Target, the fungal ribosomal protein L38e: MPREINDIKTFLEISRRKDASSARIKKNKATGQTKFKVRCQRYLYTLAVKDNDKAEKLKQSLPPSLTISETPKKNAKGKRVAKSS

Starting design, a 93-residue minibinder: SSSPDREETVRAYSRIVERVERRIRRAKRSGEDDERYARRIVRTARELLRGYSPRFARSTFLLFYLIAEDEGLPPLARAFLRARDDAVRRLSR

The site comprises target Lys9, Leu12 and Arg16 on one helical stretch, Lys54, Lys57, Leu58, Gln60 and Ser61 on another, the loop from Leu62 to Ser65, and Thr67 on a strand. The binder meets it mainly with helices 1 and 3. All structures and outcomes here are computed, and none comes from an experiment. Each candidate mutates the working design, which is the best binder so far.

Binder Phe56 rests on target Pro64, while binder Arg58 and Ile67 graze target Gln60 and Arg16, respectively. What do F56Y, R58M and I67D do together?

Prediction: The modelled interface deteriorates sharply, and the binder has no reliable placement. Putting a charge at hydrophobic position 67 may be costly, but the three effects cannot be separated.

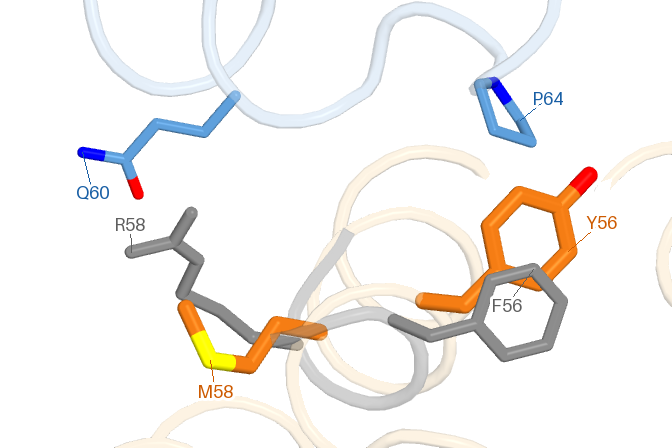
F56Y and R58M overlaid on the earlier pose near target Gln60 and Pro64, with old side chains gray, new ones orange and target residues blue. The close-ups each come from a single predicted structure, whose polar contacts are dashed; some don't hold up in repeat predictions, and the text doesn't count them.

Binder Arg6 has no lasting contact with the target. Does R6K matter?

Prediction: Modelled binding is essentially unchanged, and the mutation is not kept. Lys6 touches target Ser65 while binder Leu81 leaves target Lys57, possibly an even trade.

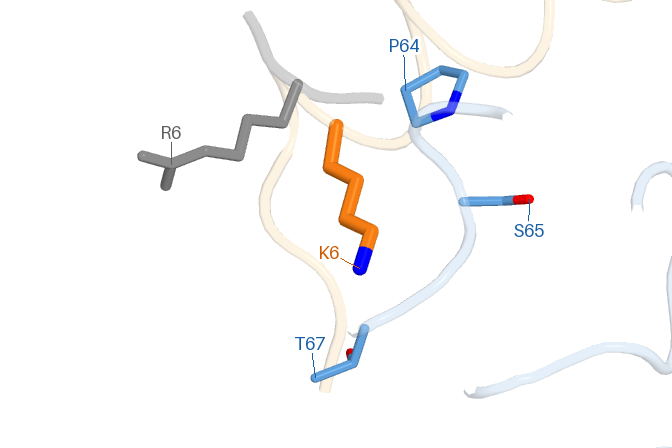
R6K beside target Pro64, Ser65 and Thr67.

Binder Tyr13 lies against target Arg16, Pro63 and Pro64, binder Ile67 brushes that arginine, and binder Leu81 meets target Lys57. What follows from Y13F, I67T and L81V?

Prediction: Binding is predicted to weaken greatly, with no dependable pose. The lost tyrosine hydroxyl or either smaller side chain could be responsible.

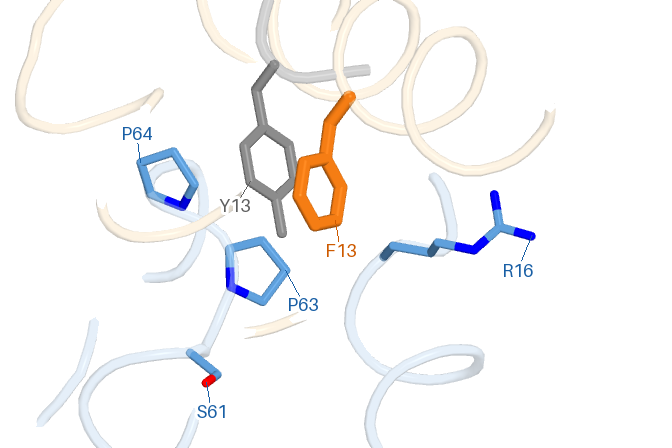
Y13F with target Arg16, Ser61, Pro63 and Pro64.

Binder Leu63 sits against target Leu12. How does its isomer fare in L63I?

Prediction: This mutation is predicted to destabilize the complex, leaving its arrangement uncertain. Both residues are hydrophobic, so shape probably matters: isoleucine branches nearer the backbone.

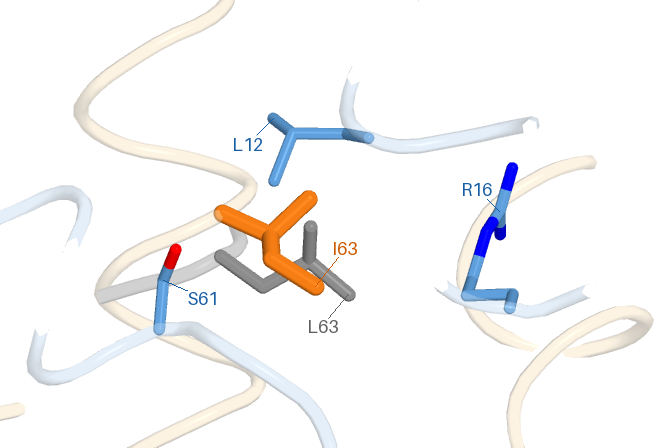
L63I among target Leu12, Arg16 and Ser61.

Binder Tyr13 covers the target's loop prolines, and binder Arg84 just reaches target Gln60. What about Y13W with R84F?

Prediction: The pair is predicted to impair binding severely, and no convincing pose emerges. Tryptophan may be too bulky here, although R84F could also contribute.

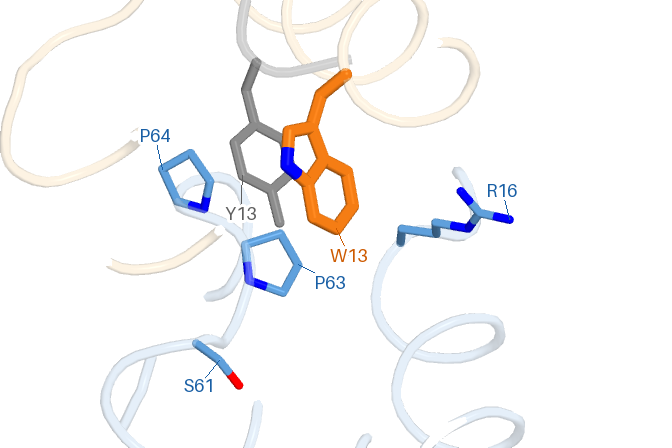
Y13W near target Arg16, Ser61, Pro63 and Pro64.

Binder Glu21 forms a salt bridge with target Arg16 near target Glu13, while binder Leu63 and Leu81 touch target Leu12 and Lys57. How do E21D, L63I and L81F perform?

Prediction: The modelled interface deteriorates greatly, and its contacts cannot be assigned. L63I was unfavorable alone, and the other mutations appear to add to the cost.

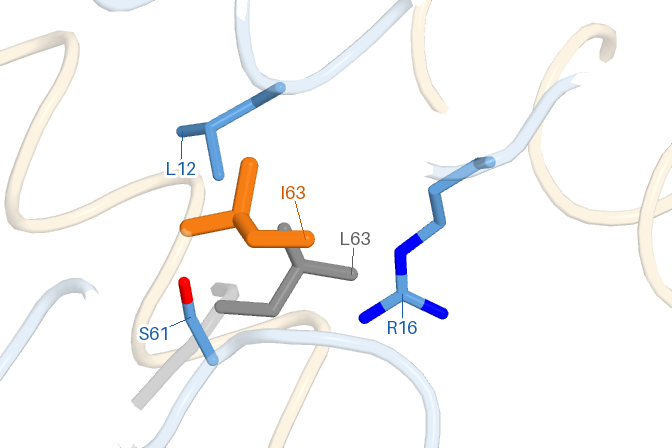
L63I with target Leu12, Arg16 and Ser61.

Binder Val17 leans on target Arg16. What does a larger side chain do in V17Y?

Prediction: Computed binding holds about level, so valine stays. Tyr17 hydrogen-bonds to target Glu13, and binder Glu21 switches its salt bridge from target Arg16 to Lys9. Lost contacts with the target loop may offset the gains.

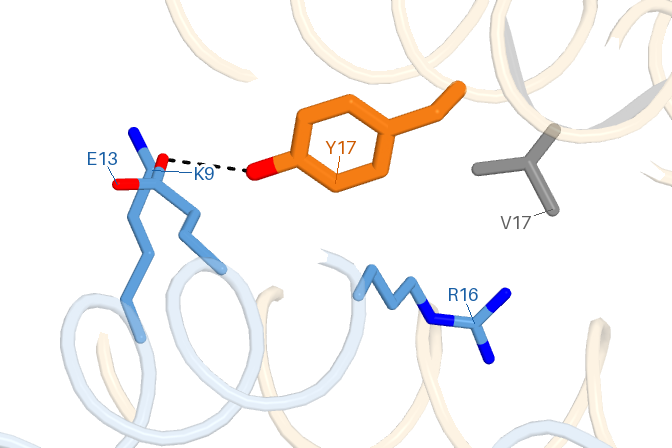
V17Y beside target Lys9, Glu13 and Arg16.

Binder Leu66 nestles against target Leu12 and Leu58. What is the effect of L66M?

Prediction: This single mutation is predicted to destabilize the complex severely, with no trustworthy pose. Branched leucine may fill this hydrophobic patch in a way that flexible methionine cannot.

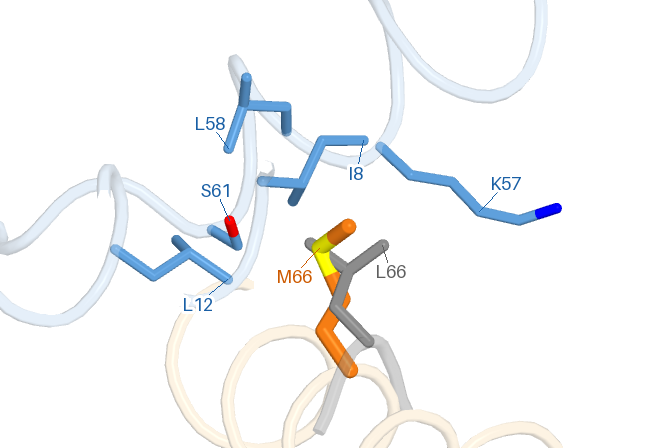
L66M among target Ile8, Leu12, Lys57, Leu58 and Ser61.

Binder Glu21 pairs with target Arg16, binder Ser59 hydrogen-bonds to the backbone of target Gln60, and binder Asp86 has no regular target partner. What comes of E21G, S59T and D86R?

Prediction: Binding is predicted to weaken. Thr59 keeps the hydrogen bond and adds contact with target Ser61, but neither Gly21 nor Arg86 engages the target. Losing the salt bridge and placing glycine in a helix are plausible causes.

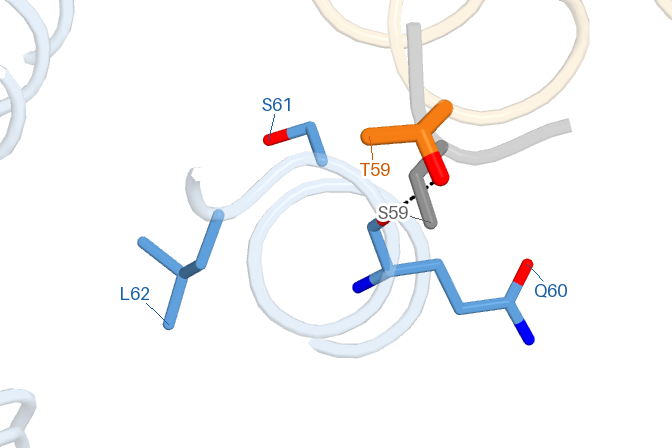
S59T with target Gln60, Ser61 and Leu62.

What happens when L63W replaces the binder leucine facing target Leu12 with a large aromatic residue?

Prediction: The modelled interface deteriorates. Trp63 reaches target Leu12, Arg16 and Pro63, but binder Ser59 loses its hydrogen bond, binder Glu69 its salt bridge to target Lys54, and binder Val10 its contact with target Ser65. The ring may wedge the partners apart.

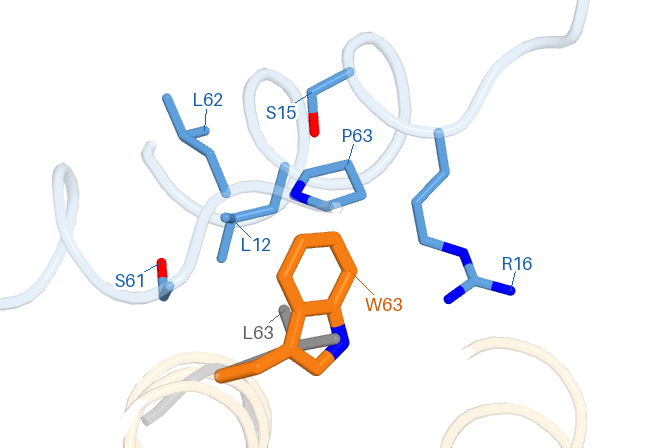
L63W amid target Leu12, Ser15, Arg16, Ser61, Leu62 and Pro63.

Binder Thr9 touches target Pro64, binder Glu18 has no consistent target contact, and binder Leu62 spans target Lys57, Gln60 and Ser61. How do T9A, E18D and L62A fare?

Prediction: They are predicted to strengthen binding, and this candidate becomes the working design. Ala9 only skims target Pro64, Asp18 remains unengaged, and Ala62 retains target Gln60 and Ser61. Binder Tyr13 gains a hydrogen bond to the target's Ser61 backbone, while binder Arg58 and Leu63 settle against target Gln60 and Ser61. Smaller side chains may allow a closer fit, though no single mutation can be credited.

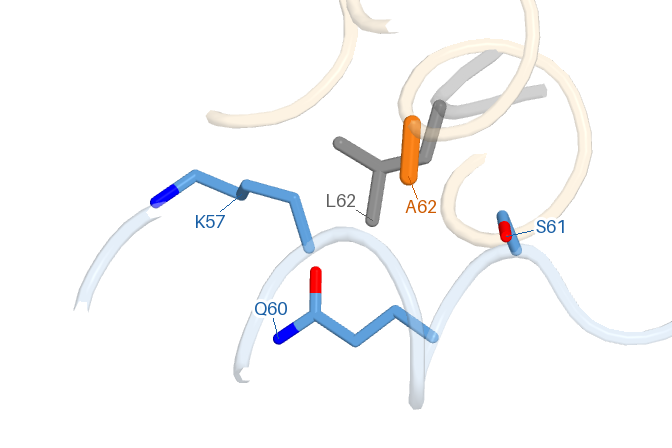
L62A facing target Lys57, Gln60 and Ser61.

Binder Asp70 lies near target Asp7. What does D70A change?

Prediction: The modelled interface improves, and the mutation is carried forward. Ala70 rests against target Lys9, and removing the repulsion between two carboxylates probably explains the gain.

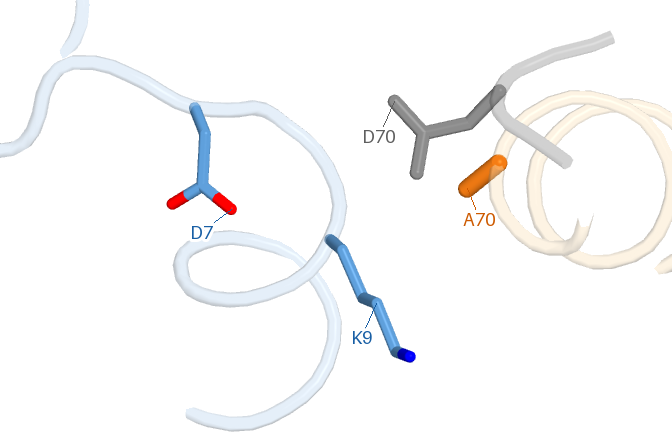
D70A near target Asp7 and Lys9.

Binder Tyr13 now bonds to target Ser61 while touching target Arg16 and the prolines. Binder Arg58 meets target Gln60, and binder Leu63 meets target Leu12 and Ser61. What do Y13L, R58N and L63T do?

Prediction: A large loss of binding is predicted, without a credible pose. Removing the aromatic ring and its hydrogen bond while making position 63 more polar may undermine the packing.

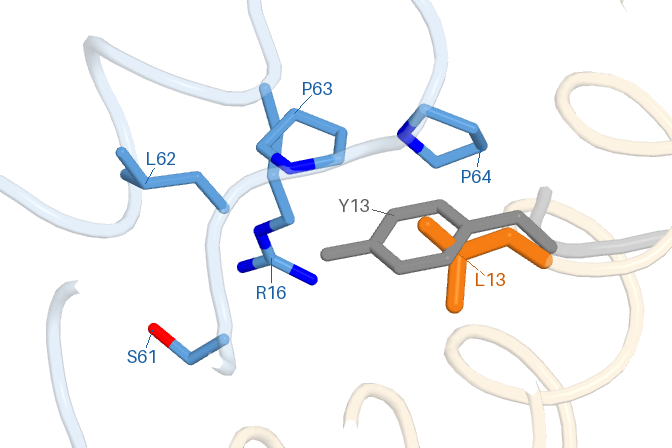
Y13L overlaid on the earlier pose, with target Arg16 and Ser61 through Pro64.

Binder Ala9 and Tyr13 both touch target Pro64, and binder Glu69 pairs with target Lys54. What results from A9D, Y13P and E69Q?

Prediction: These mutations are predicted to destabilize the complex greatly, leaving its geometry unresolved. Proline may disrupt helix 1, aspartate brings charge to a nonpolar contact, and glutamine cannot form a salt bridge.

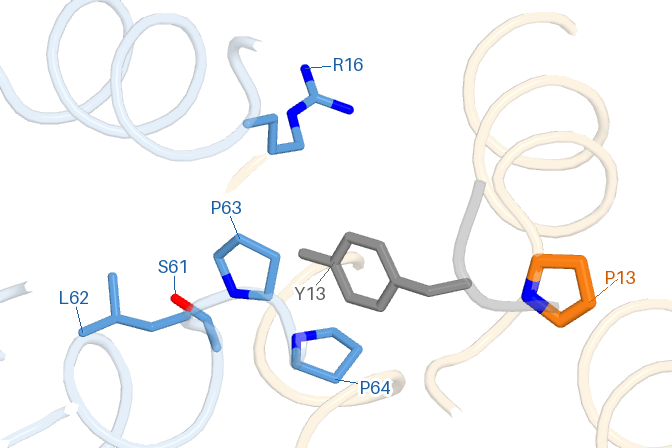
Y13P overlaid on the earlier pose, beside target Arg16 and Ser61 through Pro64.

Binder Glu21 pairs with target Arg16, while binder Leu66 contacts target Leu12, Lys54, Lys57 and Leu58. How does a candidate with E21M and L66R compare?

Prediction: The modelled interface deteriorates badly, and the binder cannot be placed with confidence. Arginine probably suits neither the leucines nor the flanking lysines, and methionine forfeits a salt bridge.

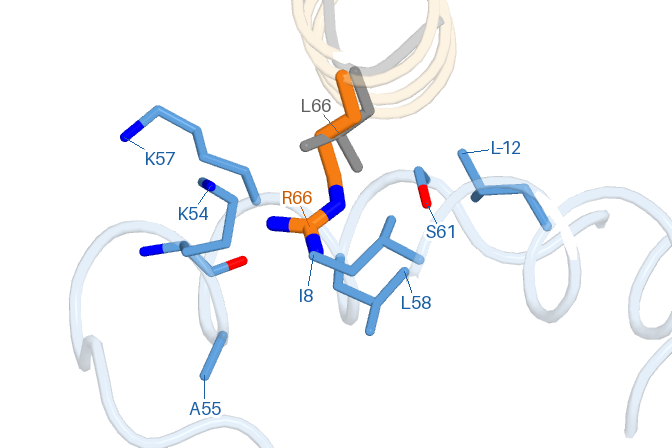
L66R among target Ile8, Leu12, Lys54, Ala55, Lys57, Leu58 and Ser61.

Binder Val17 still touches target Arg16. What does V17Y do in the present working design?

Prediction: Here it is predicted to impair binding. Tyr17 lies against target Arg16, and binder Glu21 loses its salt bridge. This time no replacement bridge forms, which may explain the different outcome.

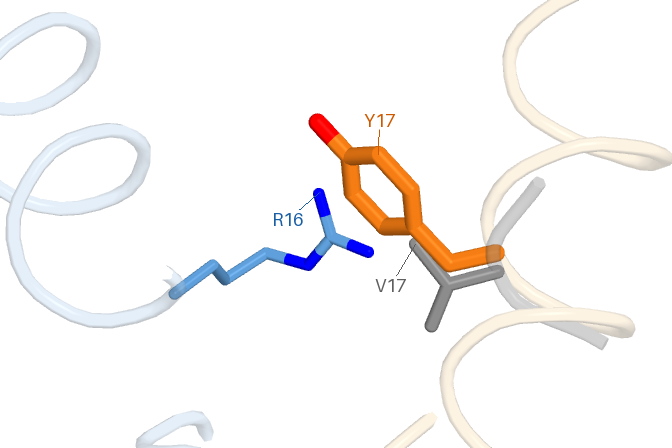
V17Y next to target Arg16.

In the working design, binder Arg6 and Ser59 hydrogen-bond to the backbones of target Pro64 and Gln60. What happens with R6K and S59T together?

Prediction: The pair is predicted to stabilize the complex, and both are kept. Lys6 exchanges its position's hydrogen bond for contact with target Ser65, while Thr59 keeps its bond and also touches target Ser61. Binder Tyr13 and Leu81 leave target Arg16 and Lys57. Threonine's extra methyl may tighten the fit, but S59T is never tested alone, and R6K was neutral only in an earlier design.

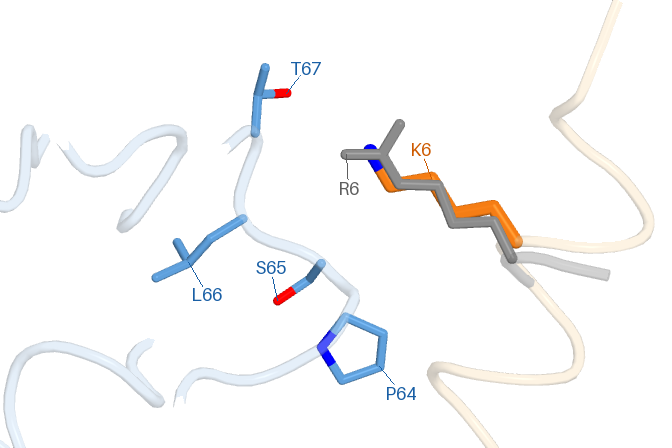
R6K beside target Pro64, Ser65, Leu66 and Thr67.

The best design carries R6K, T9A, E18D, S59T, L62A and D70A. Its interface is modelled with confidence, and its predicted binding is far better than the starting design's.

Final sequence: SSSPDKEEAVRAYSRIVDRVERRIRRAKRSGEDDERYARRIVRTARELLRGYSPRFARTTFALFYLIAEAEGLPPLARAFLRARDDAVRRLSR

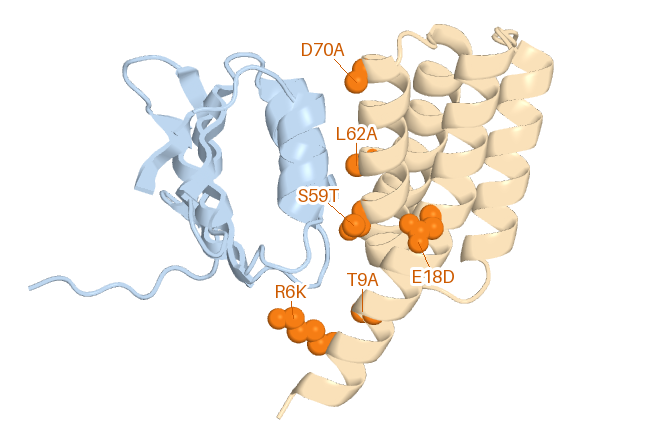
The final complex, with the target pale blue, the binder pale orange and side chains that differ from the start as orange spheres.

Against this target, the predictions favor leucines at binder positions 63 and 66, covering the patch formed by target Leu12 and Leu58. They favor binder Tyr13 over the target's loop prolines, although its replacements all came with other mutations. That tyrosine and a small hydroxyl-bearing residue at binder position 59 supply hydrogen bonds to the target backbone.

Around this core, the favored binder has alanines at positions 9, 62 and 70, and glutamates at 21, 69 and 71 to pair with target Arg16, Lys54 and Lys9. The predictions argue against reshaping either core leucine, placing negative charge near target Asp7, or adding bulk that displaces existing salt bridges and hydrogen bonds.